The target was a bacterial addiction module toxin of the HicA family.

Target sequence: MPLSGKDMRKLFLEVGYEIDSGGGKGSHWKLKKSGCPTAIVPNHKTLKPGTEHSLKKLLKAAGGKTK

Starting nanobody, numbered sequentially along the chain: QVQLVETGGGLVQAGGSLRLSCAASGRSLSRFNVAWFRQAPGTEREFVALITVRGTIDYADSVKGRFVISRDNDKNMAYLQMNSLKSEDTAIYYCGAVGRARNVNLRDDDLYAYWGQGTQVTVSS

All structures and all shifts in binding described here came from computation, and none was measured.

## Candidate 1: Y114->F

The change Y114->F removed the hydroxyl from a tyrosine in the binder's CDR3 loop that rested against K10, in a helix of the target. It was predicted to be harmful. F114 still lay against K10 and also reached the target's E14, so the contacts did not explain the loss, although a polar group on the ring may suit these charged neighbours.

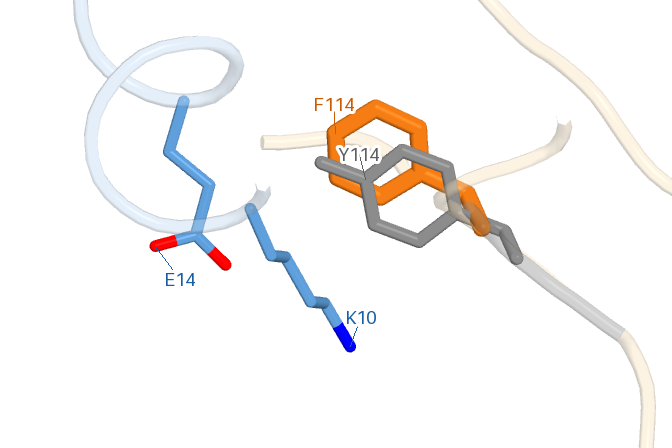
Y114->F beside target residues K10 and E14, with the old side chain in gray, the new one in orange and the target's residues in blue. Dashes in these pictures mark polar contacts in a single prediction; only those that persist from model to model count as bonds in the text.

## Candidate 2: D110->L

The binder's D110, also in CDR3, formed a salt bridge with the target's K6 and a backbone hydrogen bond with its R9. With D110->L, the candidate was expected to be a much weaker binder than its parent, the starting design. It could not be placed confidently on the target. Leucine has no charge to offer K6, which probably accounted for the loss.

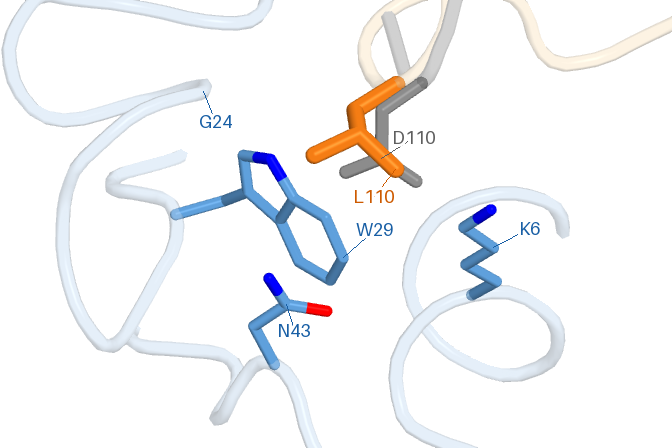
D110->L with target residues K6, G24, W29 and N43.

## Candidate 3: Y114->E

Y114->E put an acidic side chain in place of the ring lying on the target's K10. This candidate underperformed in silico, and its binding mode was uncertain. Glutamate might in principle pair with lysine, but a broad surface against the lysine's hydrocarbon stem seemed to matter more.

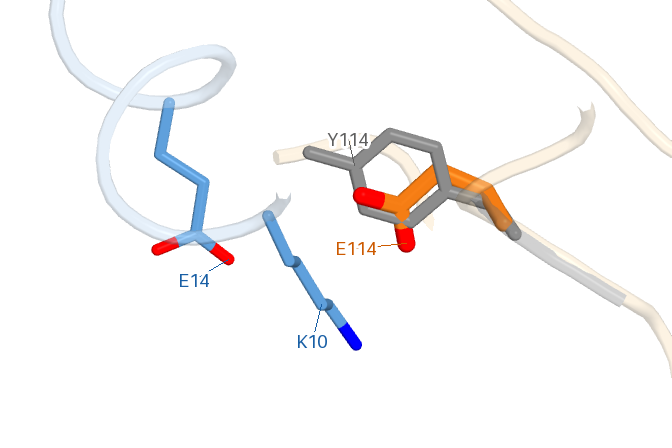
Y114->E near the target's K10 and E14.

## Candidate 4: Y112->D

The CDR3 residue Y112 only grazed the target's R9. Replacing it through Y112->D was expected to reduce affinity sharply. No reliable complex emerged, and so faint an original contact could hardly explain the result. The tyrosine may instead have supported the shape of the loop.

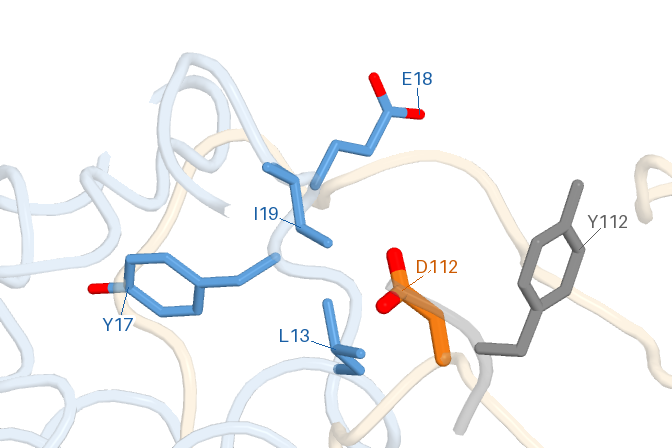
Y112->D, overlaid on the parent's pose, with target residues L13, Y17, E18 and I19.

## Candidate 5: A101->G and N103->H

These changes lay where CDR3 ran along a strand of the target. The binder's A101 brushed I19, while its N103 hydrogen-bonded to the backbone of D20 and sat against S21. The candidate was far less likely to bind, by the model, and had no well-defined position on the target. Glycine may have loosened the loop, or histidine may have spoiled the hydrogen bond, but the effects could not be separated.

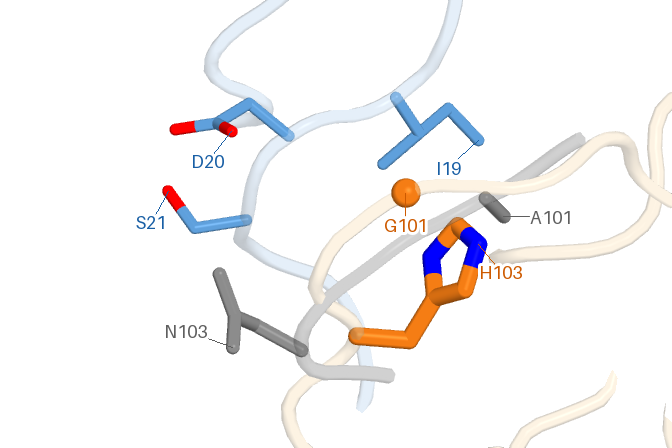
A101->G and N103->H alongside the target's I19, D20 and S21.

## Candidate 6: R100->T and Y114->W

R100->T shortened a CDR3 residue that leaned on the target's E18, and Y114->W enlarged the ring on the target's K10. Together they were predicted to be helpful, and the candidate became the new parent. T100 kept the contact with E18, W114 covered L13 as well as K10, and the backbone of the binder's A113 gained a hydrogen bond to K10. The indole, broad yet still bearing a polar group, plausibly suited this partly hydrophobic helix face, though neither change was tested alone.

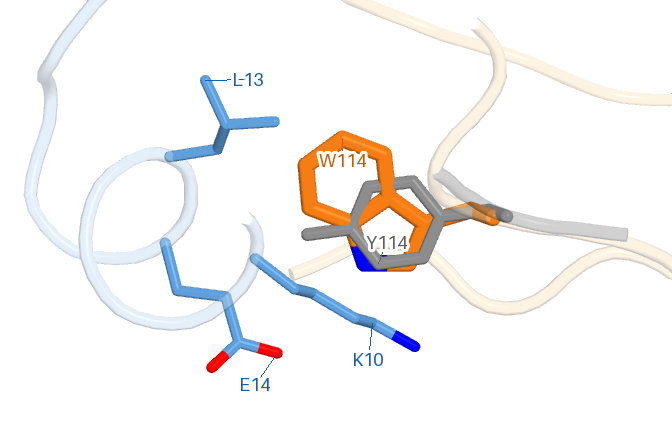
Y114->W with target residues K10, L13 and E14.

## Candidate 7: W114->G

W114->G removed the entire side chain that spanned the target's K10 and L13. The candidate underperformed its parent by a wide margin in silico and could not be positioned with confidence. Lost packing against the helix was the likely cause, perhaps compounded by the flexibility of glycine.

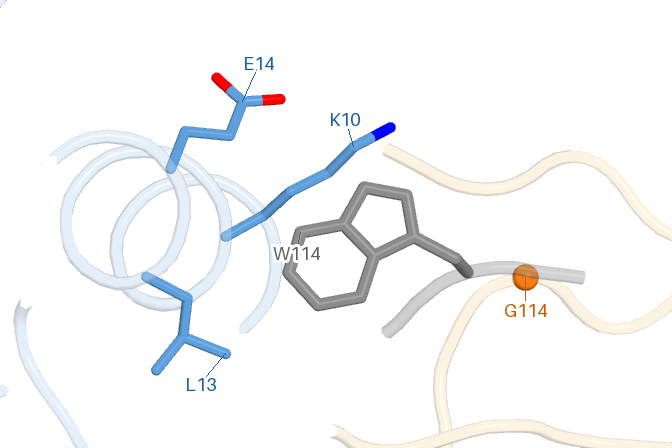
W114->G beside the target's K10, L13 and E14.

## Candidate 8: R102->W

In CDR3, R102 hydrogen-bonded backbone to backbone with the target's I19, while its side chain lay along D20 and formed a salt bridge with it. R102->W was predicted to be very harmful, and the resulting complex was too uncertain to interpret. Tryptophan cannot balance the charge on D20, and its rigid bulk may also have disturbed the backbone pairing.

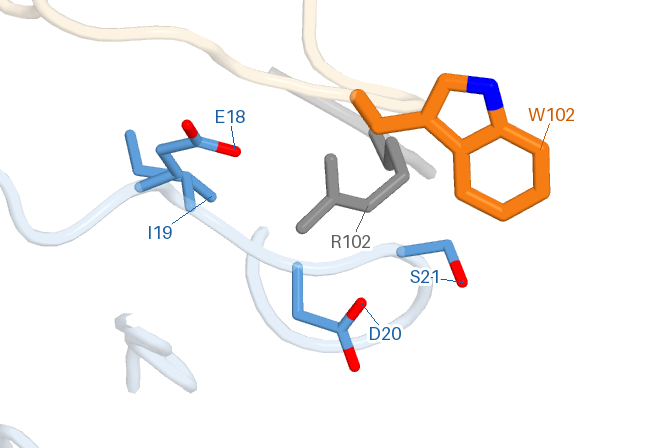
R102->W with target residues E18, I19, D20 and S21.

## Candidate 9: A101->K and A113->L

In the parent, A101 nestled against the target's I19, and A113, also in CDR3, bonded through its backbone to the target's K10. Enlarging both, by A101->K and A113->L, was expected to give a much weaker binder. No dependable arrangement was found. Either site may have lacked room for a long side chain.

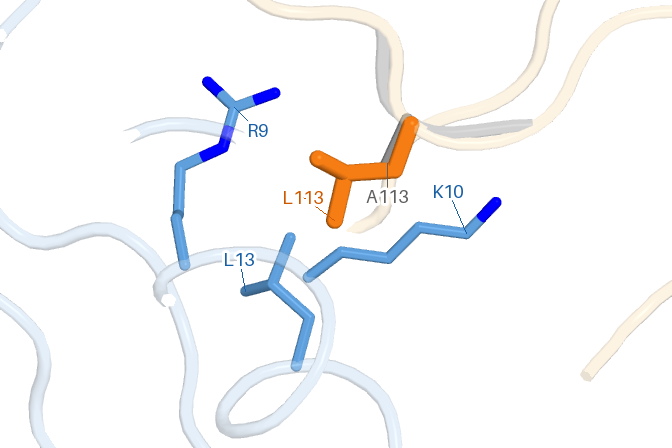
A113->L, superimposed on the parent's pose, with the target's R9, K10 and L13.

## Candidate 10: A101->S and R102->K

A101->S added a hydroxyl next to the target's I19, and R102->K exchanged the arginine paired with the target's D20 for another basic residue. The pair was expected to reduce affinity greatly. K102 retained the backbone bond to I19 and still touched D20, but the salt bridge was gone, and S101 scarcely reached I19. The binder's Q1, in the framework, and W114 lost their packing on the target's E14 and K10, respectively, although D110 settled against K6. Lysine seemed a poor substitute for arginine's broad guanidinium group, but the polar serine may have shared responsibility.

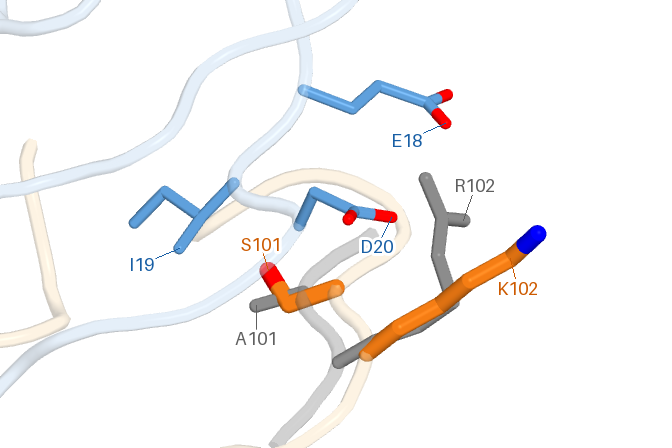
A101->S and R102->K with target residues E18, I19 and D20.

## Candidate 11: A101->P

A101->P altered only the alanine resting on the target's I19. By the model, this candidate was less likely to bind than the parent. P101 still contacted I19, the binder's T100 traded its packing on the target's E18 for a backbone hydrogen bond, and D110 gained packing on the target's K6. These shifts gave no clear explanation, though proline may have constrained the loop unfavorably.

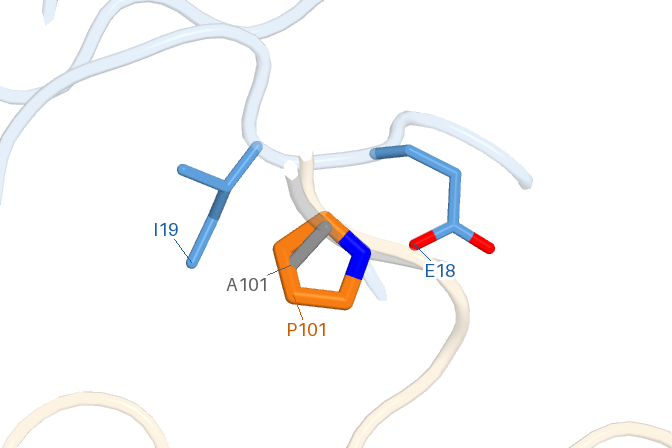
A101->P beside the target's E18 and I19.

## Candidate 12: A113->D

A113->D placed a negative charge on the residue whose backbone bonded to the target's K10. The change was predicted to be severely harmful, leaving the binder's placement unresolved. The nearby basic residues of the target evidently did not compensate, perhaps because aspartate crowded the site or was costly to strip of water.

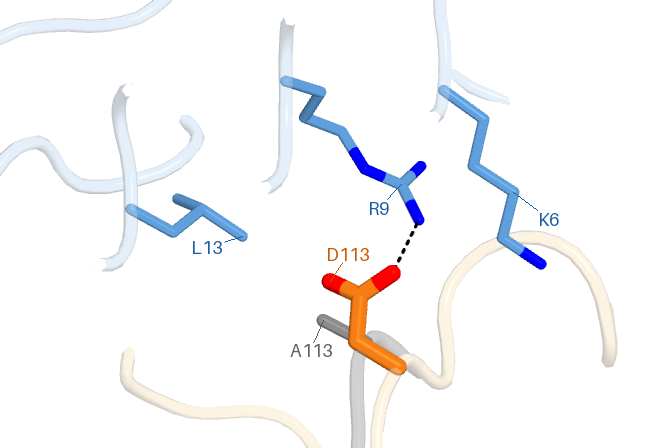
A113->D with target residues K6, R9 and L13.

## Candidate 13: R102->P and N103->G

R102->P and N103->G replaced the residues that bonded to the backbone of the target's I19 and D20, bridged to the charge of D20 and touched S21. The candidate strongly underperformed in silico, with no trustworthy complex. Proline lacks both a charge and a backbone amide hydrogen, and glycine has no side chain, so together they probably dismantled much of the grip on this strand.

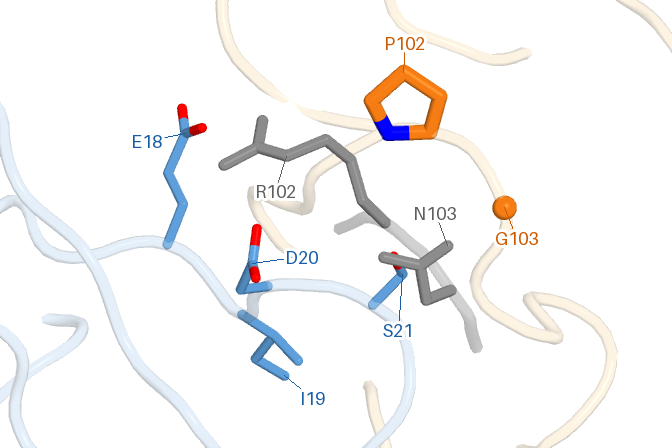
R102->P and N103->G along the target's E18, I19, D20 and S21.

## Candidate 14: T100->V and A113->R

T100->V made the residue against the target's E18 nonpolar, while A113->R put a long basic side chain on the residue bonded to the target's K10. A much weaker binder was expected, and its orientation remained in doubt. Arginine may have been crowded or repelled near the target's R9 and K10, consistent with the other replacements of A113, but a contribution from valine could not be excluded.

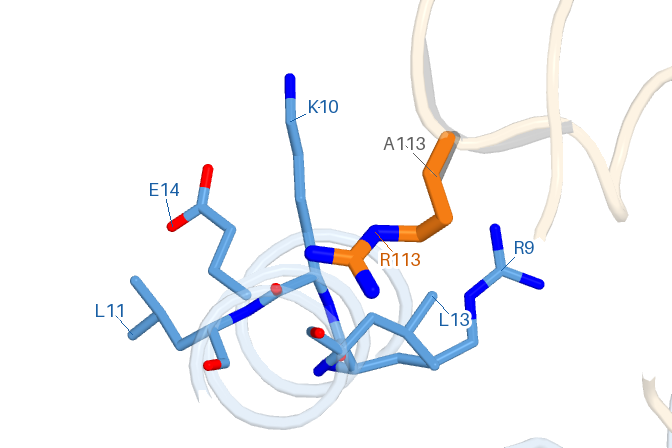
A113->R, laid over the parent's pose, with target residues R9, K10, L11, L13 and E14.

## Candidate 15: V98->I

V98, near the start of CDR3, made only glancing contact with the target's I19. V98->I was expected to enhance affinity, and this candidate replaced the parent. I98 packed against I19, the binder's R102 added a backbone pairing with the target's S21, and D110 lay against K6. Hydrogen bonds from the binder's D108 to G24 and from the D110 backbone to R9 were lost. The extra carbon probably filled a small hydrophobic gap and let the loop settle along the strand.

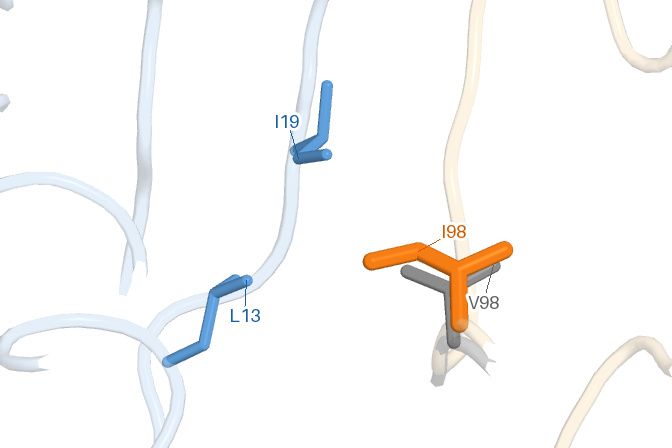
V98->I with the target's L13 and I19.

## Candidate 16: I98->L

I98->L moved the branch point of the side chain packed on the target's I19 without altering its size. The candidate was much less likely to bind, by the model. L98 only skimmed the target's L13 and I19, and the binder lost the contacts of A101 with I19, R102 with S21 and L111 with W29. The bonds from D108 to G24 and from D110 to R9 returned but did not make up the difference. The site appeared to select for shape, favoring a branch close to the backbone, as in valine and isoleucine.

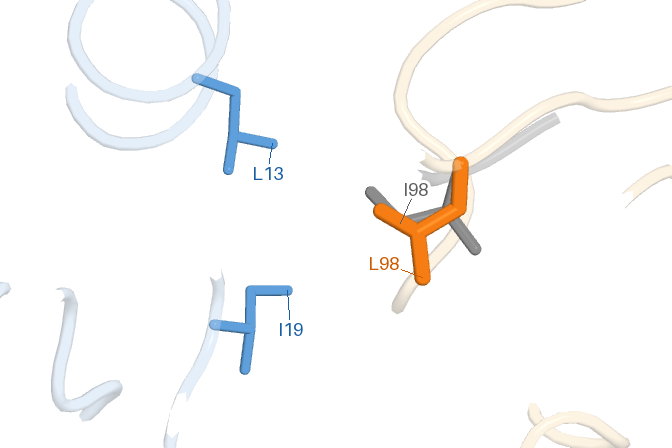
I98->L beside target residues L13 and I19.

## Candidate 17: Y112->L

Y112->L substituted an aliphatic side chain for a ring that lightly touched the target's K6 and R9. It was predicted to be very harmful, and the binder could not be located reliably. Direct contacts again offered little explanation. Since both a charged and a hydrophobic replacement fared badly, the tyrosine itself may have been needed to organize CDR3.

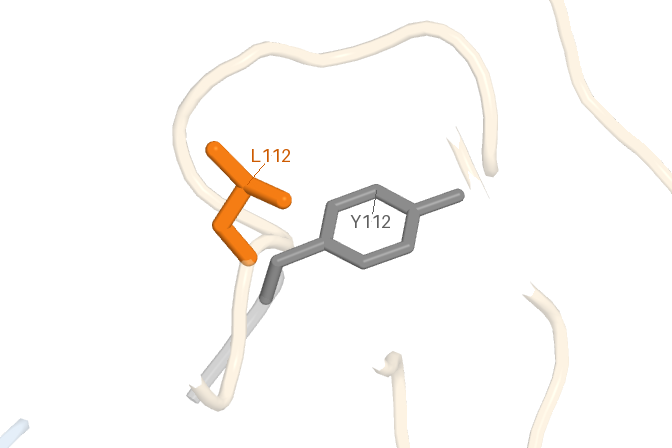
Y112->L, overlaid on the parent's pose, with no target residue near enough to be drawn.

## Candidate 18: R102->K and D110->W

R102->K altered the salt-bridge partner of the target's D20. D110->W altered the residue that bridged to the target's K6 and, in this parent, hydrogen-bonded to its N43. The combination was expected to reduce affinity substantially. K102 kept the backbone bonds to I19 and S21, while W110 lay against G26 and W29 and bonded through its backbone to R9, but neither salt bridge survived. The binder's N103 shifted its hydrogen bond from the backbone of D20 to the side chain, and A101 and L111 lost their packing on I19 and W29. The new aromatic contacts apparently could not offset these losses.

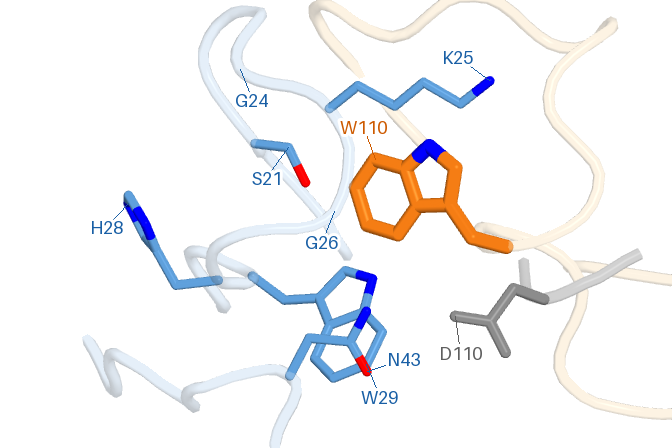
D110->W with target residues S21, G24, K25, G26, H28, W29 and N43.

## Candidate 19: T100->Y and L111->M

T100->Y enlarged the residue on the target's E18. L111->M replaced a CDR3 leucine that sat against the target's W29 and bonded through its backbone to R9. The candidate underperformed in silico. Y100 still touched E18, but M111 gave up both leucine contacts and lay against the target's G23. The binder's R102 lost its pairing with S21, while the D110 backbone regained its bond to R9. The more flexible methionine may have anchored the loop less well, although its effect was not isolated.

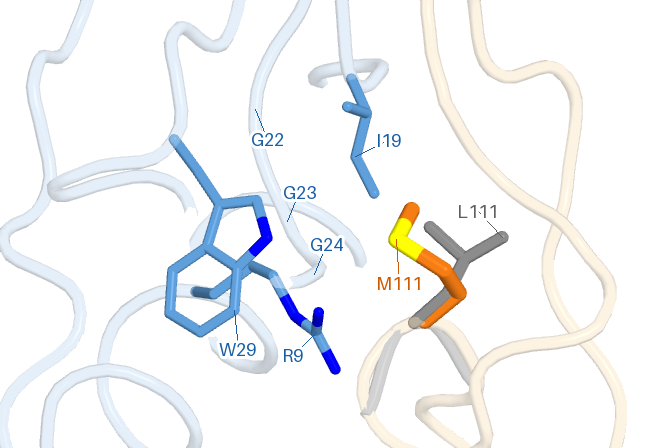
L111->M with the target's R9, I19, G22, G23, G24 and W29.

## The resulting design and the target's preferences

Candidate 15 was the best design overall, carrying V98->I, R100->T and Y114->W. It was expected to be a much stronger binder than the starting nanobody, although its modelled interface was only moderately confident.

Final sequence: QVQLVETGGGLVQAGGSLRLSCAASGRSLSRFNVAWFRQAPGTEREFVALITVRGTIDYADSVKGRFVISRDNDKNMAYLQMNSLKSEDTAIYYCGAIGTARNVNLRDDDLYAWWGQGTQVTVSS

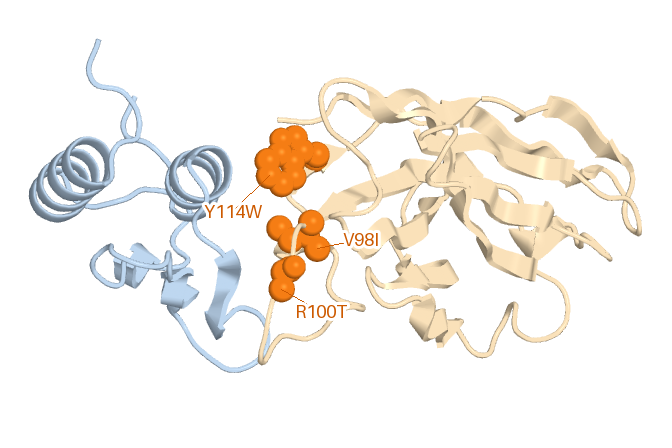
The final complex, with the target in pale blue, the binder in pale orange and the side chains that differ from the start as orange spheres.

The predictions favored a CDR3 that held a strand and a helix of the target together. On the strand, the target's I19 was best served by isoleucine at binder position 98 and alanine at 101. R102 supplied backbone pairing with I19 and S21 and a salt bridge to D20, supported by the hydrogen bond from N103. Threonine at 100 was compatible with the target's E18, but its own contribution remained unknown.

On the helix, the predictions favored aspartate at binder position 110 opposite K6, a small alanine at 113 with its backbone bonded to K10, and a large aromatic residue bearing a polar group at 114, where tryptophan covered K10 and L13. The binder's L111 linked R9 and W29, and Y112 appeared important despite its marginal contact.

The predictions argued against giving up either salt bridge, placing leucine at 98 or proline at 101, enlarging or charging position 113, and removing the ring at 112 or 114. Lysine at 102 appeared only in paired changes, but never preserved the bridge to D20. Overall, they favored closer packing around the target's I19 and L13, with the charge pairs and backbone bonds along the strand left intact.